# Designing a minibinder for a MAM domain-containing protein

A β-strand with exposed backbone poses a chemical problem: a partner must replace its hydrogen bonds to water while accommodating greasy and charged side chains close by. Here that strand belongs to a MAM domain-containing protein from Onchocercidae, and the partner is a 73-residue minibinder. Structures and outcomes alike come from computation, not experiment.

Target sequence: MEEEKYEERRATLSFSYWRSNNISKLDVCIAQQNAFICTYTAPDIVGNELRWIKQKITLSNNLLTPFKIVFRARNIHTPSDIVAVDEIEYSNYPPKAFSSSVCFI

Starting binder: MVIRFRLNVTIDLIPEDDPDVTLVVEIEQTFPEESDAEAMAKMVELISKANIKASGKPYRVEVDWEVEEEEED

Backbone model:
Amino acid sequence: MEEEKYEERRATLSFSYWRSNNISKLDVCIAQQNAFICTYTAPDIVGNELRWIKQKITLSNNLLTPFKIVFRARNIHTPSDIVAVDEIEYSNYPPKAFSSSVCFI
Amino acid sequence: MVIRFRLNVTIDLIPEDDPDVTLVVEIEQTFPEESDAEAMAKMVELISKANIKASGKPYRVEVDWEVEEEEED
């Protein structure tokens, strides 16, 4: 009987982000009681085009609840160092959806 | 030798009905004056709580912040 599914169900995290330059940095990390692991760091902008980038990442299948999904903006030194995040959607065994925006000066 | 002040703000968005997964926003920002860092921290706390309240979503918002003096090499 397999009403308890064996198929690997991986949590996914979707988000959109915007960075004004390559000085400001964006990490997406998972925090647990004894672990803090950044699973995504926004790559440097190539060229001169500033636009919202949509990203989807698959989270580890060994996450223990409770855990935290951390959007970390760092290396913000001037008002022109901006990181914005929106359209944050987390999907797990029952899907959940939420969104947030982050902006700095 | 230049002294700056590094602000670290952590905003925990805790779903009131499902605390298994918390969304966290962490901001690290530097300022020339300690008072600038403290003013920013208070502004972030006010704005984040107002935004969640306006959204009507059942999140509990916890904000913690600290400021550290930083010597720039």
């Amino acid at each position: 009987m397999e009403e308890e599914k064996y198929e690997e169900r991986r949590a996914t995290l979707s988000f959109s982000y915007w960075r004004s330059n390559n000085i400001s940095k964006l990490d997406v990390c998972i925090a647990q009681q004894n672990a803090f692991i950044c699973t995504y760091t926004a790559p440097d902008i190539v060229g001169n085009e500033l636009r919202w980038i949509k990203q989807k990442i698959t989270l580890s299948n060994n996450l223990l609840t409770p855990f935290k999904i951390v959007f970390r903006a760092r290396n913000i030194h001037t008002p022109s160092d901006i990181v914005a995040v929106d359209e944050i959607e987390y999907s797990n065994y029952p899907p959940k959806a939420f969104s947030s925006s982050v902006c700095f000066i | 030798m230049v002294i700056r002040f590094r602000l670290n703000v952590t905003i925990d968005l805790i779903p009131e009905d499902d605390p298994d997964v918390t969304l966290v926003v962490e901001i690290e920002q530097t300022f020339p004056e300690e008072s600038d860092a403290e003013a920013m921290a208070k502004m972030v706390e006010l704005i984040s709580k107002a935004n969640i309240k306006a959204s009507g979503k059942p999140y509990r918002v916890e904000v913690d912040w600290e400021v550290e003096e930083e010597e720039e090499d």

The binder's second strand and flanking residues, Asp20 to Thr30, form backbone hydrogen bonds along the target from Phe67 to Ile76. All mutations are in the binder, and each design is built on and compared with the reference, the best design so far.

## Asp20Trp + Leu23Val

What does Asp20Trp + Leu23Val do to binding?

Prediction: Decline, and a steep one. In the binder's loop, Trp20 keeps aspartate's contacts and adds target Pro66. On the second strand, the shorter Val23 keeps target Phe71 and gains Phe98 but loses Ile69 and Ile88. It may underfill this hydrophobic patch, though either mutation could be responsible.

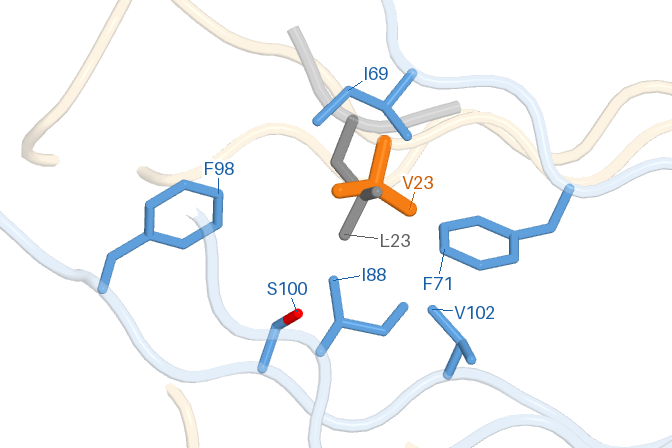
Leu23Val near target Ile69, Phe71, Ile88 and Phe98, with the old side chain gray, the new one orange and target residues blue. In every panel, a dashed line is a polar contact in that particular model; the text follows the consensus of the predictions, so the two can differ.

## Asp18Ala + Ile27Met

True or false: Asp18Ala + Ile27Met would outperform the reference.

Prediction: False, it would underperform. Binder loop position 18 has no steady target contact either way. On the second strand, Ile27 rests against target Phe104, whereas flexible Met27 only grazes Ala73, Ile76 and Ile105. Binder Leu23 also loses target Phe71, so looser packing is a plausible cause.

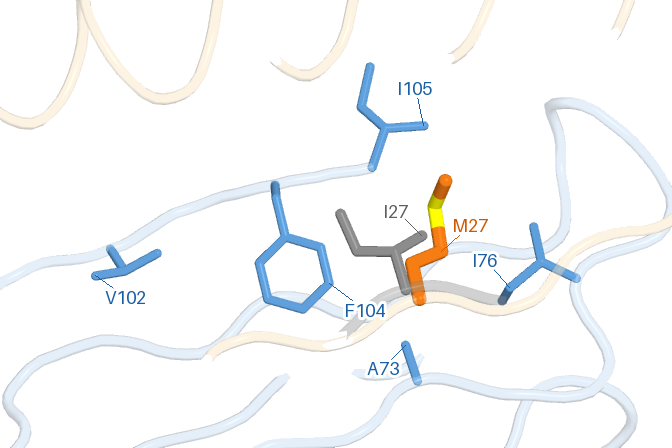
Ile27Met near target Ala73, Ile76, Phe104 and Ile105.

## Asp18Glu + Leu23Tyr

What would you expect from Asp18Glu + Leu23Tyr?

Prediction: Expect weaker binding. Binder Glu18, like aspartate, finds no lasting partner. Tyr23 keeps target Ile69 and Ile88 but trades Phe71 for Tyr90, which binder Val21 stops touching. The large ring may fit the patch poorly and displace its neighbor.

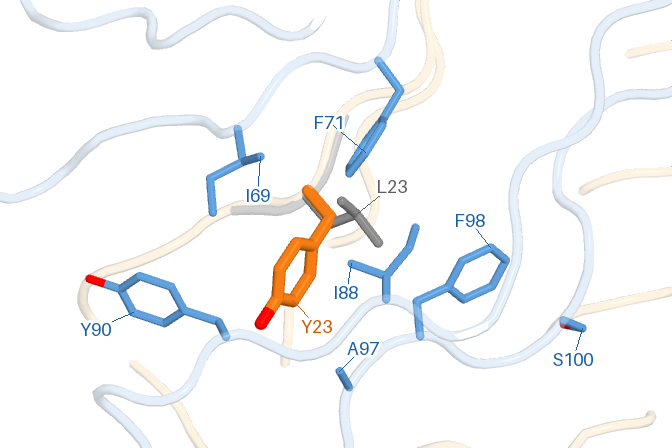
Leu23Tyr near target Ile69, Phe71, Ile88 and Tyr90.

## Val21Thr + Thr22Asp

Does Val21Thr + Thr22Asp weaken or strengthen binding?

Prediction: It weakens it greatly, and no reliable bound arrangement emerges. In the reference, binder Val21 nestles against target Phe67, Ile69 and Tyr90, while Thr22 touches target Lys68 and pairs backbones with Phe67 and Ile69. Threonine brings a hydroxyl to a greasy spot, and aspartate is a poor strand former. Either could unsettle the pairing.

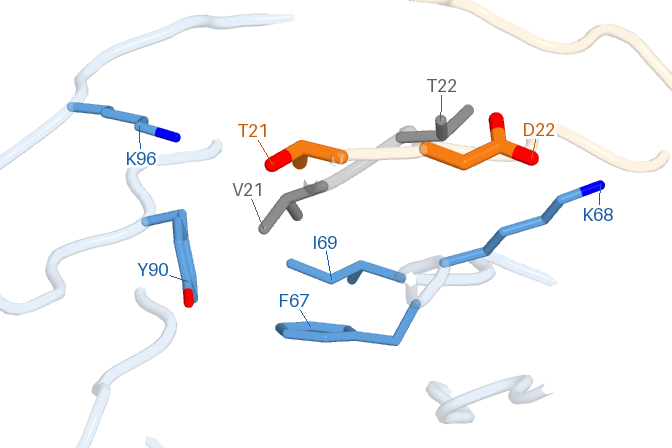
Val21Thr + Thr22Asp overlaid on the reference's pose, near target Phe67, Lys68, Ile69 and Tyr90.

## Leu23Phe + Met40Tyr

Can you tell whether Leu23Phe + Met40Tyr improves or worsens binding?

Prediction: It worsens it considerably. Binder Phe23, like tyrosine, exchanges target Phe71 for Tyr90, which suggests a problem with ring shape rather than the hydroxyl. In the binder's helix, Tyr40 loses methionine's faint touch on target Ile105 and may share the blame.

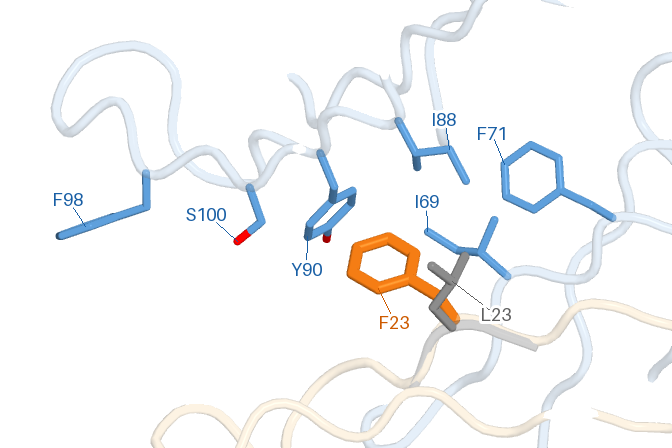
Leu23Phe near target Ile69, Phe71, Ile88 and Tyr90.

## Leu23Glu + Tyr59Met

Where does Leu23Glu + Tyr59Met land relative to the reference?

Prediction: Far below it, with no dependable pose. Binder Glu23 would put a charge where leucine meets target Ile69, Phe71 and Ile88, and burying it there is probably costly. Tyr59, on the binder's third strand, only brushes target Phe98 in the reference, so its replacement seems the lesser suspect.

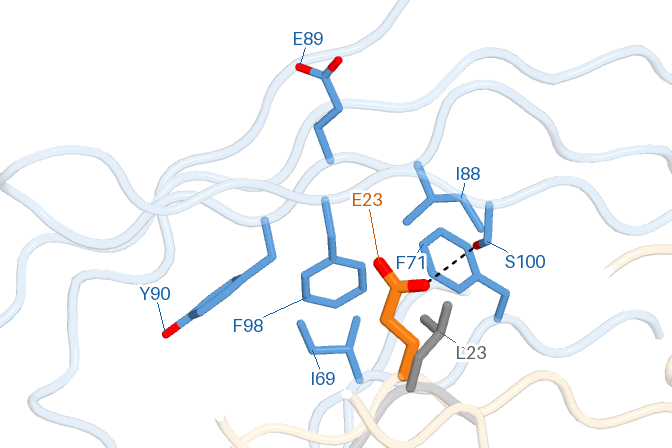
Leu23Glu near target Ile69, Phe71 and Ile88.

## Asp20Leu + Glu33Thr

Which word sums up the effect of Asp20Leu + Glu33Thr on binding?

Prediction: Improvement, and this becomes the reference. Binder Leu20 keeps the contact with target Thr65 and the backbone bond to Phe67, and adds Pro66, although binder Leu23 loses target Ile69. Leucine plausibly suits a proline ring better than charged aspartate does, but Trp20 also reaches Pro66, so that contact guarantees nothing. Binder loop position 33 has no steady contact before or after, yet an indirect contribution remains possible.

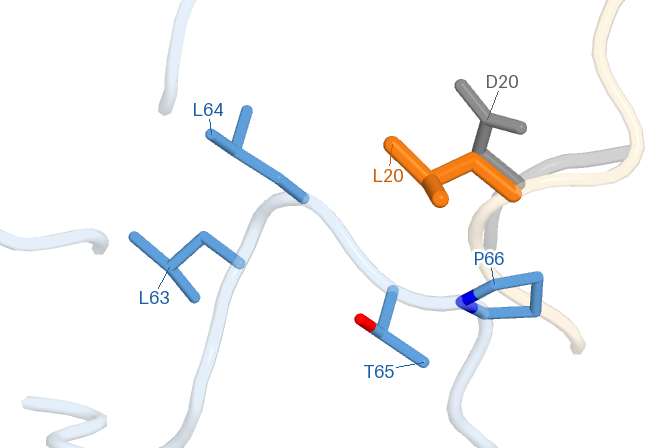
Asp20Leu near target Leu63, Leu64, Thr65 and Pro66.

## Val21Ile + Gln29Arg

True or false: Val21Ile + Gln29Arg would outperform the reference.

Prediction: False, the two would roughly tie, so the reference stays. Binder Ile21 holds target Phe67 and Tyr90 but gives up Ile69, which binder Leu23 regains. Further along the strand, Arg29 lies against target Ile76 as glutamine does. Binder Leu20 gains target Leu64, while Glu28 loses its backbone bond to target Ile76. These shifts may cancel.

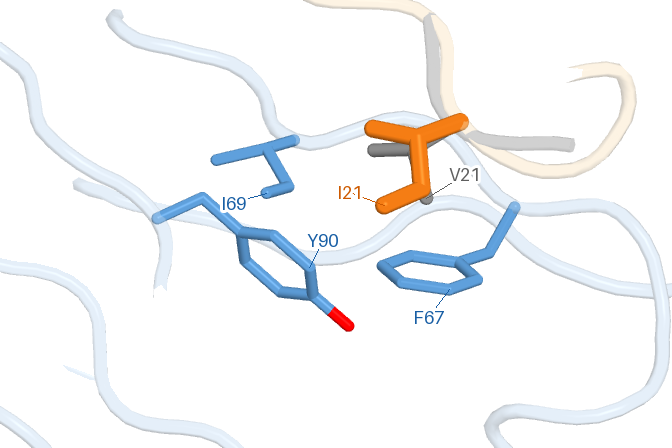
Val21Ile near target Phe67, Ile69 and Tyr90.

## Val24Leu + Met40Ala

What would you expect if Val24Leu + Met40Ala were applied?

Prediction: Expect much weaker binding, with no trustworthy pose. Binder Val24 sits mid-strand, against target Lys68 and Val70, its backbone bonded to Ile69 and Phe71. Leucine is longer and lacks valine's strand-favoring β-branch. Binder Met40 has no steady target contact in this reference, but shrinking it could disturb the binder's own fold.

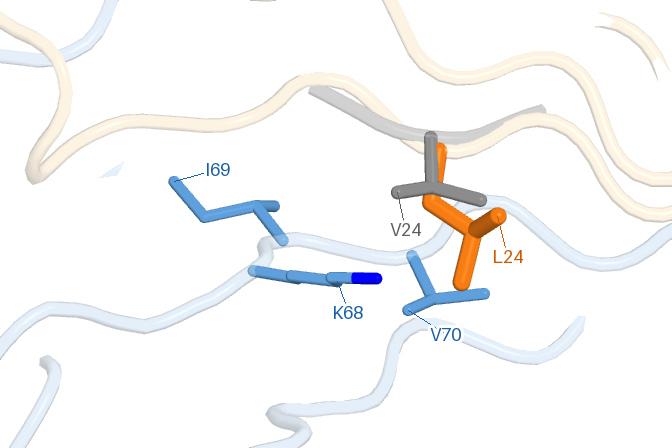
Val24Leu overlaid on the reference's pose, near target Lys68, Ile69 and Val70.

## Tyr59Leu

Does Tyr59Leu weaken or strengthen binding?

Prediction: Neither; it holds about steady, and the reference stays. Binder Tyr59 now leans on target Phe98, a contact leucine does not keep. Binder Thr22 also loses target Lys68, while Leu20 and Leu23 pick up target Leu64 and Ile69. The aromatic contact appears dispensable, or readily offset.

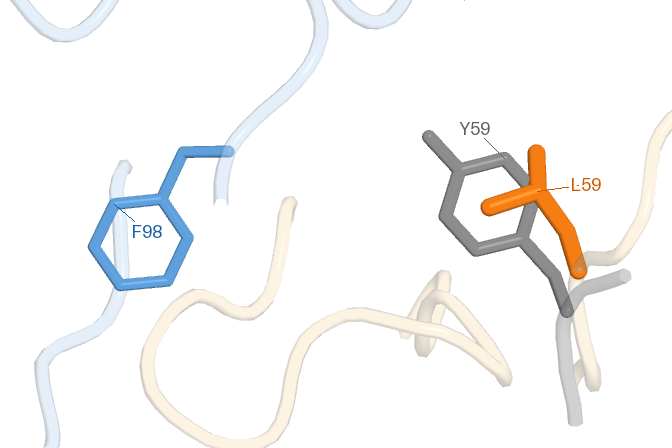
Tyr59Leu near target Phe98.

## Arg4Lys + Ile27Val

Can you tell whether Arg4Lys + Ile27Val improves or worsens binding?

Prediction: It worsens it. On the binder's first strand, Lys4 loses arginine's light touch on target His77. The smaller Val27 leaves target Phe104 and merely skims Ala73 and Ile105. Together with the Met27 design, this suggests that isoleucine's reach and shape matter, though neither substitution is tested alone.

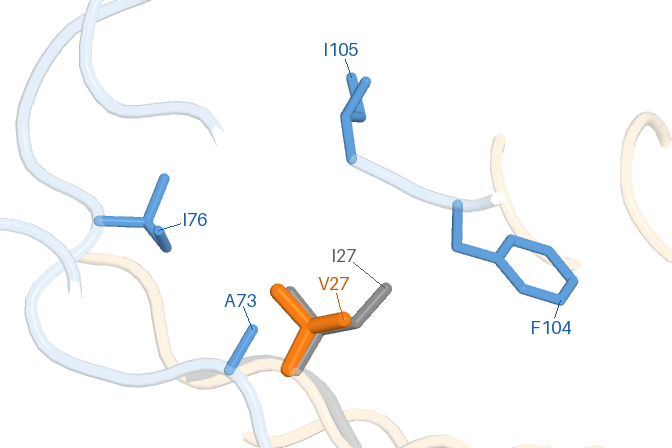
Ile27Val near target Ala73, Ile76, Phe104 and Ile105.

## Met40Phe

Where does Met40Phe land relative to the reference?

Prediction: Above it, making this the new reference. From the binder's helix, Phe40 just grazes target Ile105, where methionine has no steady contact. This lone mutation earns the credit, but so faint a contact hardly explains the gain. The ring may help by firming up the binder's own packing.

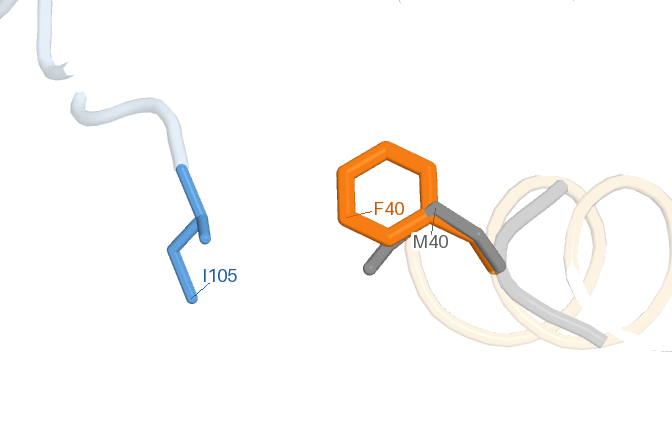
Met40Phe near target Ile105.

## Leu20Val + Val24Phe

How does Leu20Val + Val24Phe affect binding?

Prediction: Decline, a severe one that leaves no credible pose. Binder Val20 offers less reach toward target Thr65 and Pro66, and Phe24 puts a bulky ring where valine fits against target Lys68 and Val70. Both designs that enlarge position 24 lose a clear pose, hinting at tight space, although each carries another mutation.

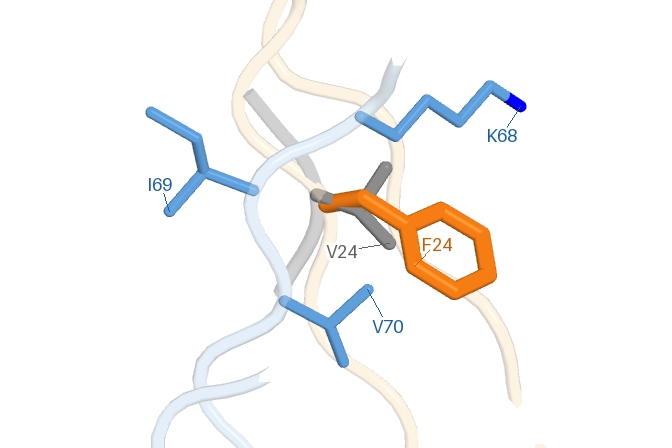
Val24Phe near target Lys68, Ile69 and Val70.

## Val25Ile + Gln29Arg

True or false: Val25Ile + Gln29Arg would outperform the reference.

Prediction: True, and it becomes the reference. On the binder's second strand, Ile25 trades valine's packing against target Val102 and Phe104 for glancing contacts with Phe71 and Cys103. Arg29 stays against target Ile76. The contacts do not explain the gain. Gln29Arg earlier appears in a tie, which may point to Ile25, but that design has a different partner mutation and background.

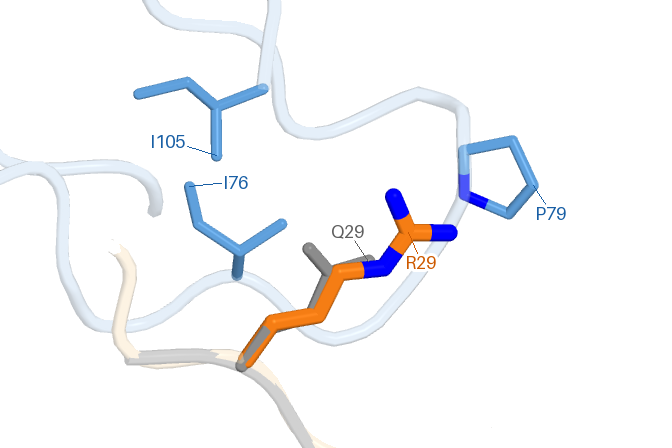
Gln29Arg near target Ile76, Pro79 and Ile105.

## Lys57Arg + Glu71Val

What would you expect from Lys57Arg + Glu71Val?

Prediction: Expect roughly unchanged binding, so the reference stays. Binder loop residue Lys57 hydrogen-bonds to both the backbone and side chain of target Ser99. Arginine keeps the backbone bond and lies against the serine, so either long, positive side chain seems to serve. Position 71, on the binder's third strand, makes no steady contact either way.

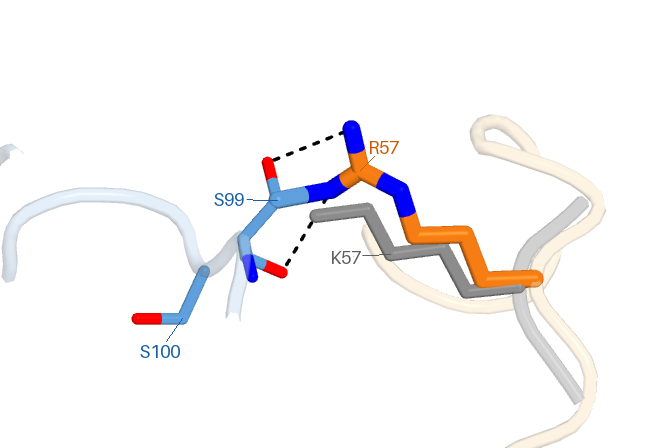
Lys57Arg near target Ser99 and Ser100.

## Leu23Ala

Does Leu23Ala weaken or strengthen binding?

Prediction: It weakens it sharply. Binder Leu23 touches target Phe71, Ile88 and Phe98, while alanine reaches only Phe98. Binder Ile25, Ile27 and Tyr59 settle against target Phe71, Phe104 and Phe98, respectively, without making up the loss. This single mutation shows leucine's importance in the model, probably as the side chain that fills the patch.

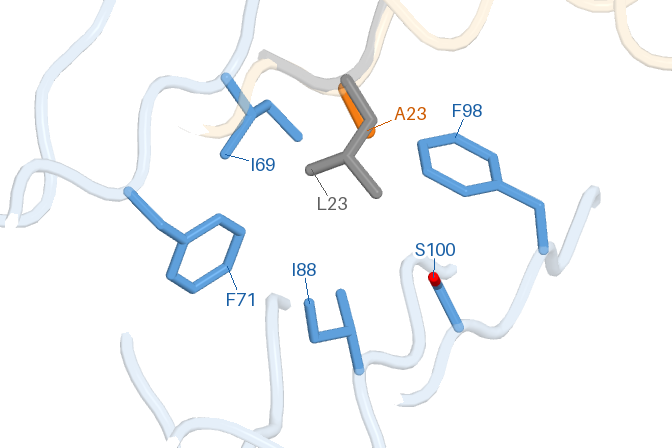
Leu23Ala near target Phe71, Ile88 and Phe98.

## The overall best design

The best design carries Asp20Leu + Val25Ile + Gln29Arg + Glu33Thr + Met40Phe. It is predicted to bind far better than the start, with a confidently modelled interface.

Final binder: MVIRFRLNVTIDLIPEDDPLVTLVIEIERTFPTESDAEAFAKMVELISKANIKASGKPYRVEVDWEVEEEEED

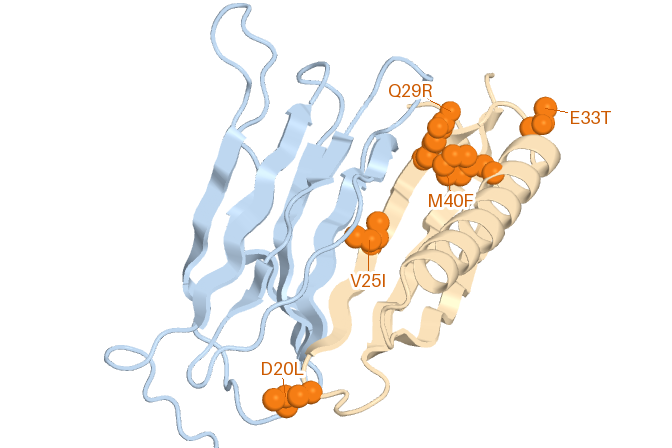
The final complex, with the target pale blue, the binder pale orange and side chains that differ from the start as orange spheres.

## What this target wants from a binder

The predictions favor a binder strand paired with target Phe67 to Ile76 through the backbones of positions 20, 22, 24, 26, 28 and 30. The best-supported side chain is binder Leu23, against target Phe71, Ile88 and Phe98. Designs with smaller, aromatic or charged replacements all fare worse.

Evidence from paired mutations favors binder valine or isoleucine at 21 against target Phe67 and Tyr90, threonine at 22, compact valine at 24 beside target Lys68 and Val70, and isoleucine at 27 near target Phe104 and Ile105. Leucine at 20, by target Pro66, and Ile25 with Arg29 feature in predicted gains, while Phe40 helps on its own.

At the edges of the final model, binder Asp12 and Asp18 form salt bridges with target Lys68 and Lys96, binder Arg4 and Thr30 hydrogen-bond to target His77, and binder Lys57 bonds to target Ser99, where arginine also appears tolerated.

The predictions argue against adding polarity at binder positions 21 to 23, adding bulk at 24, or giving up the isoleucine at 27.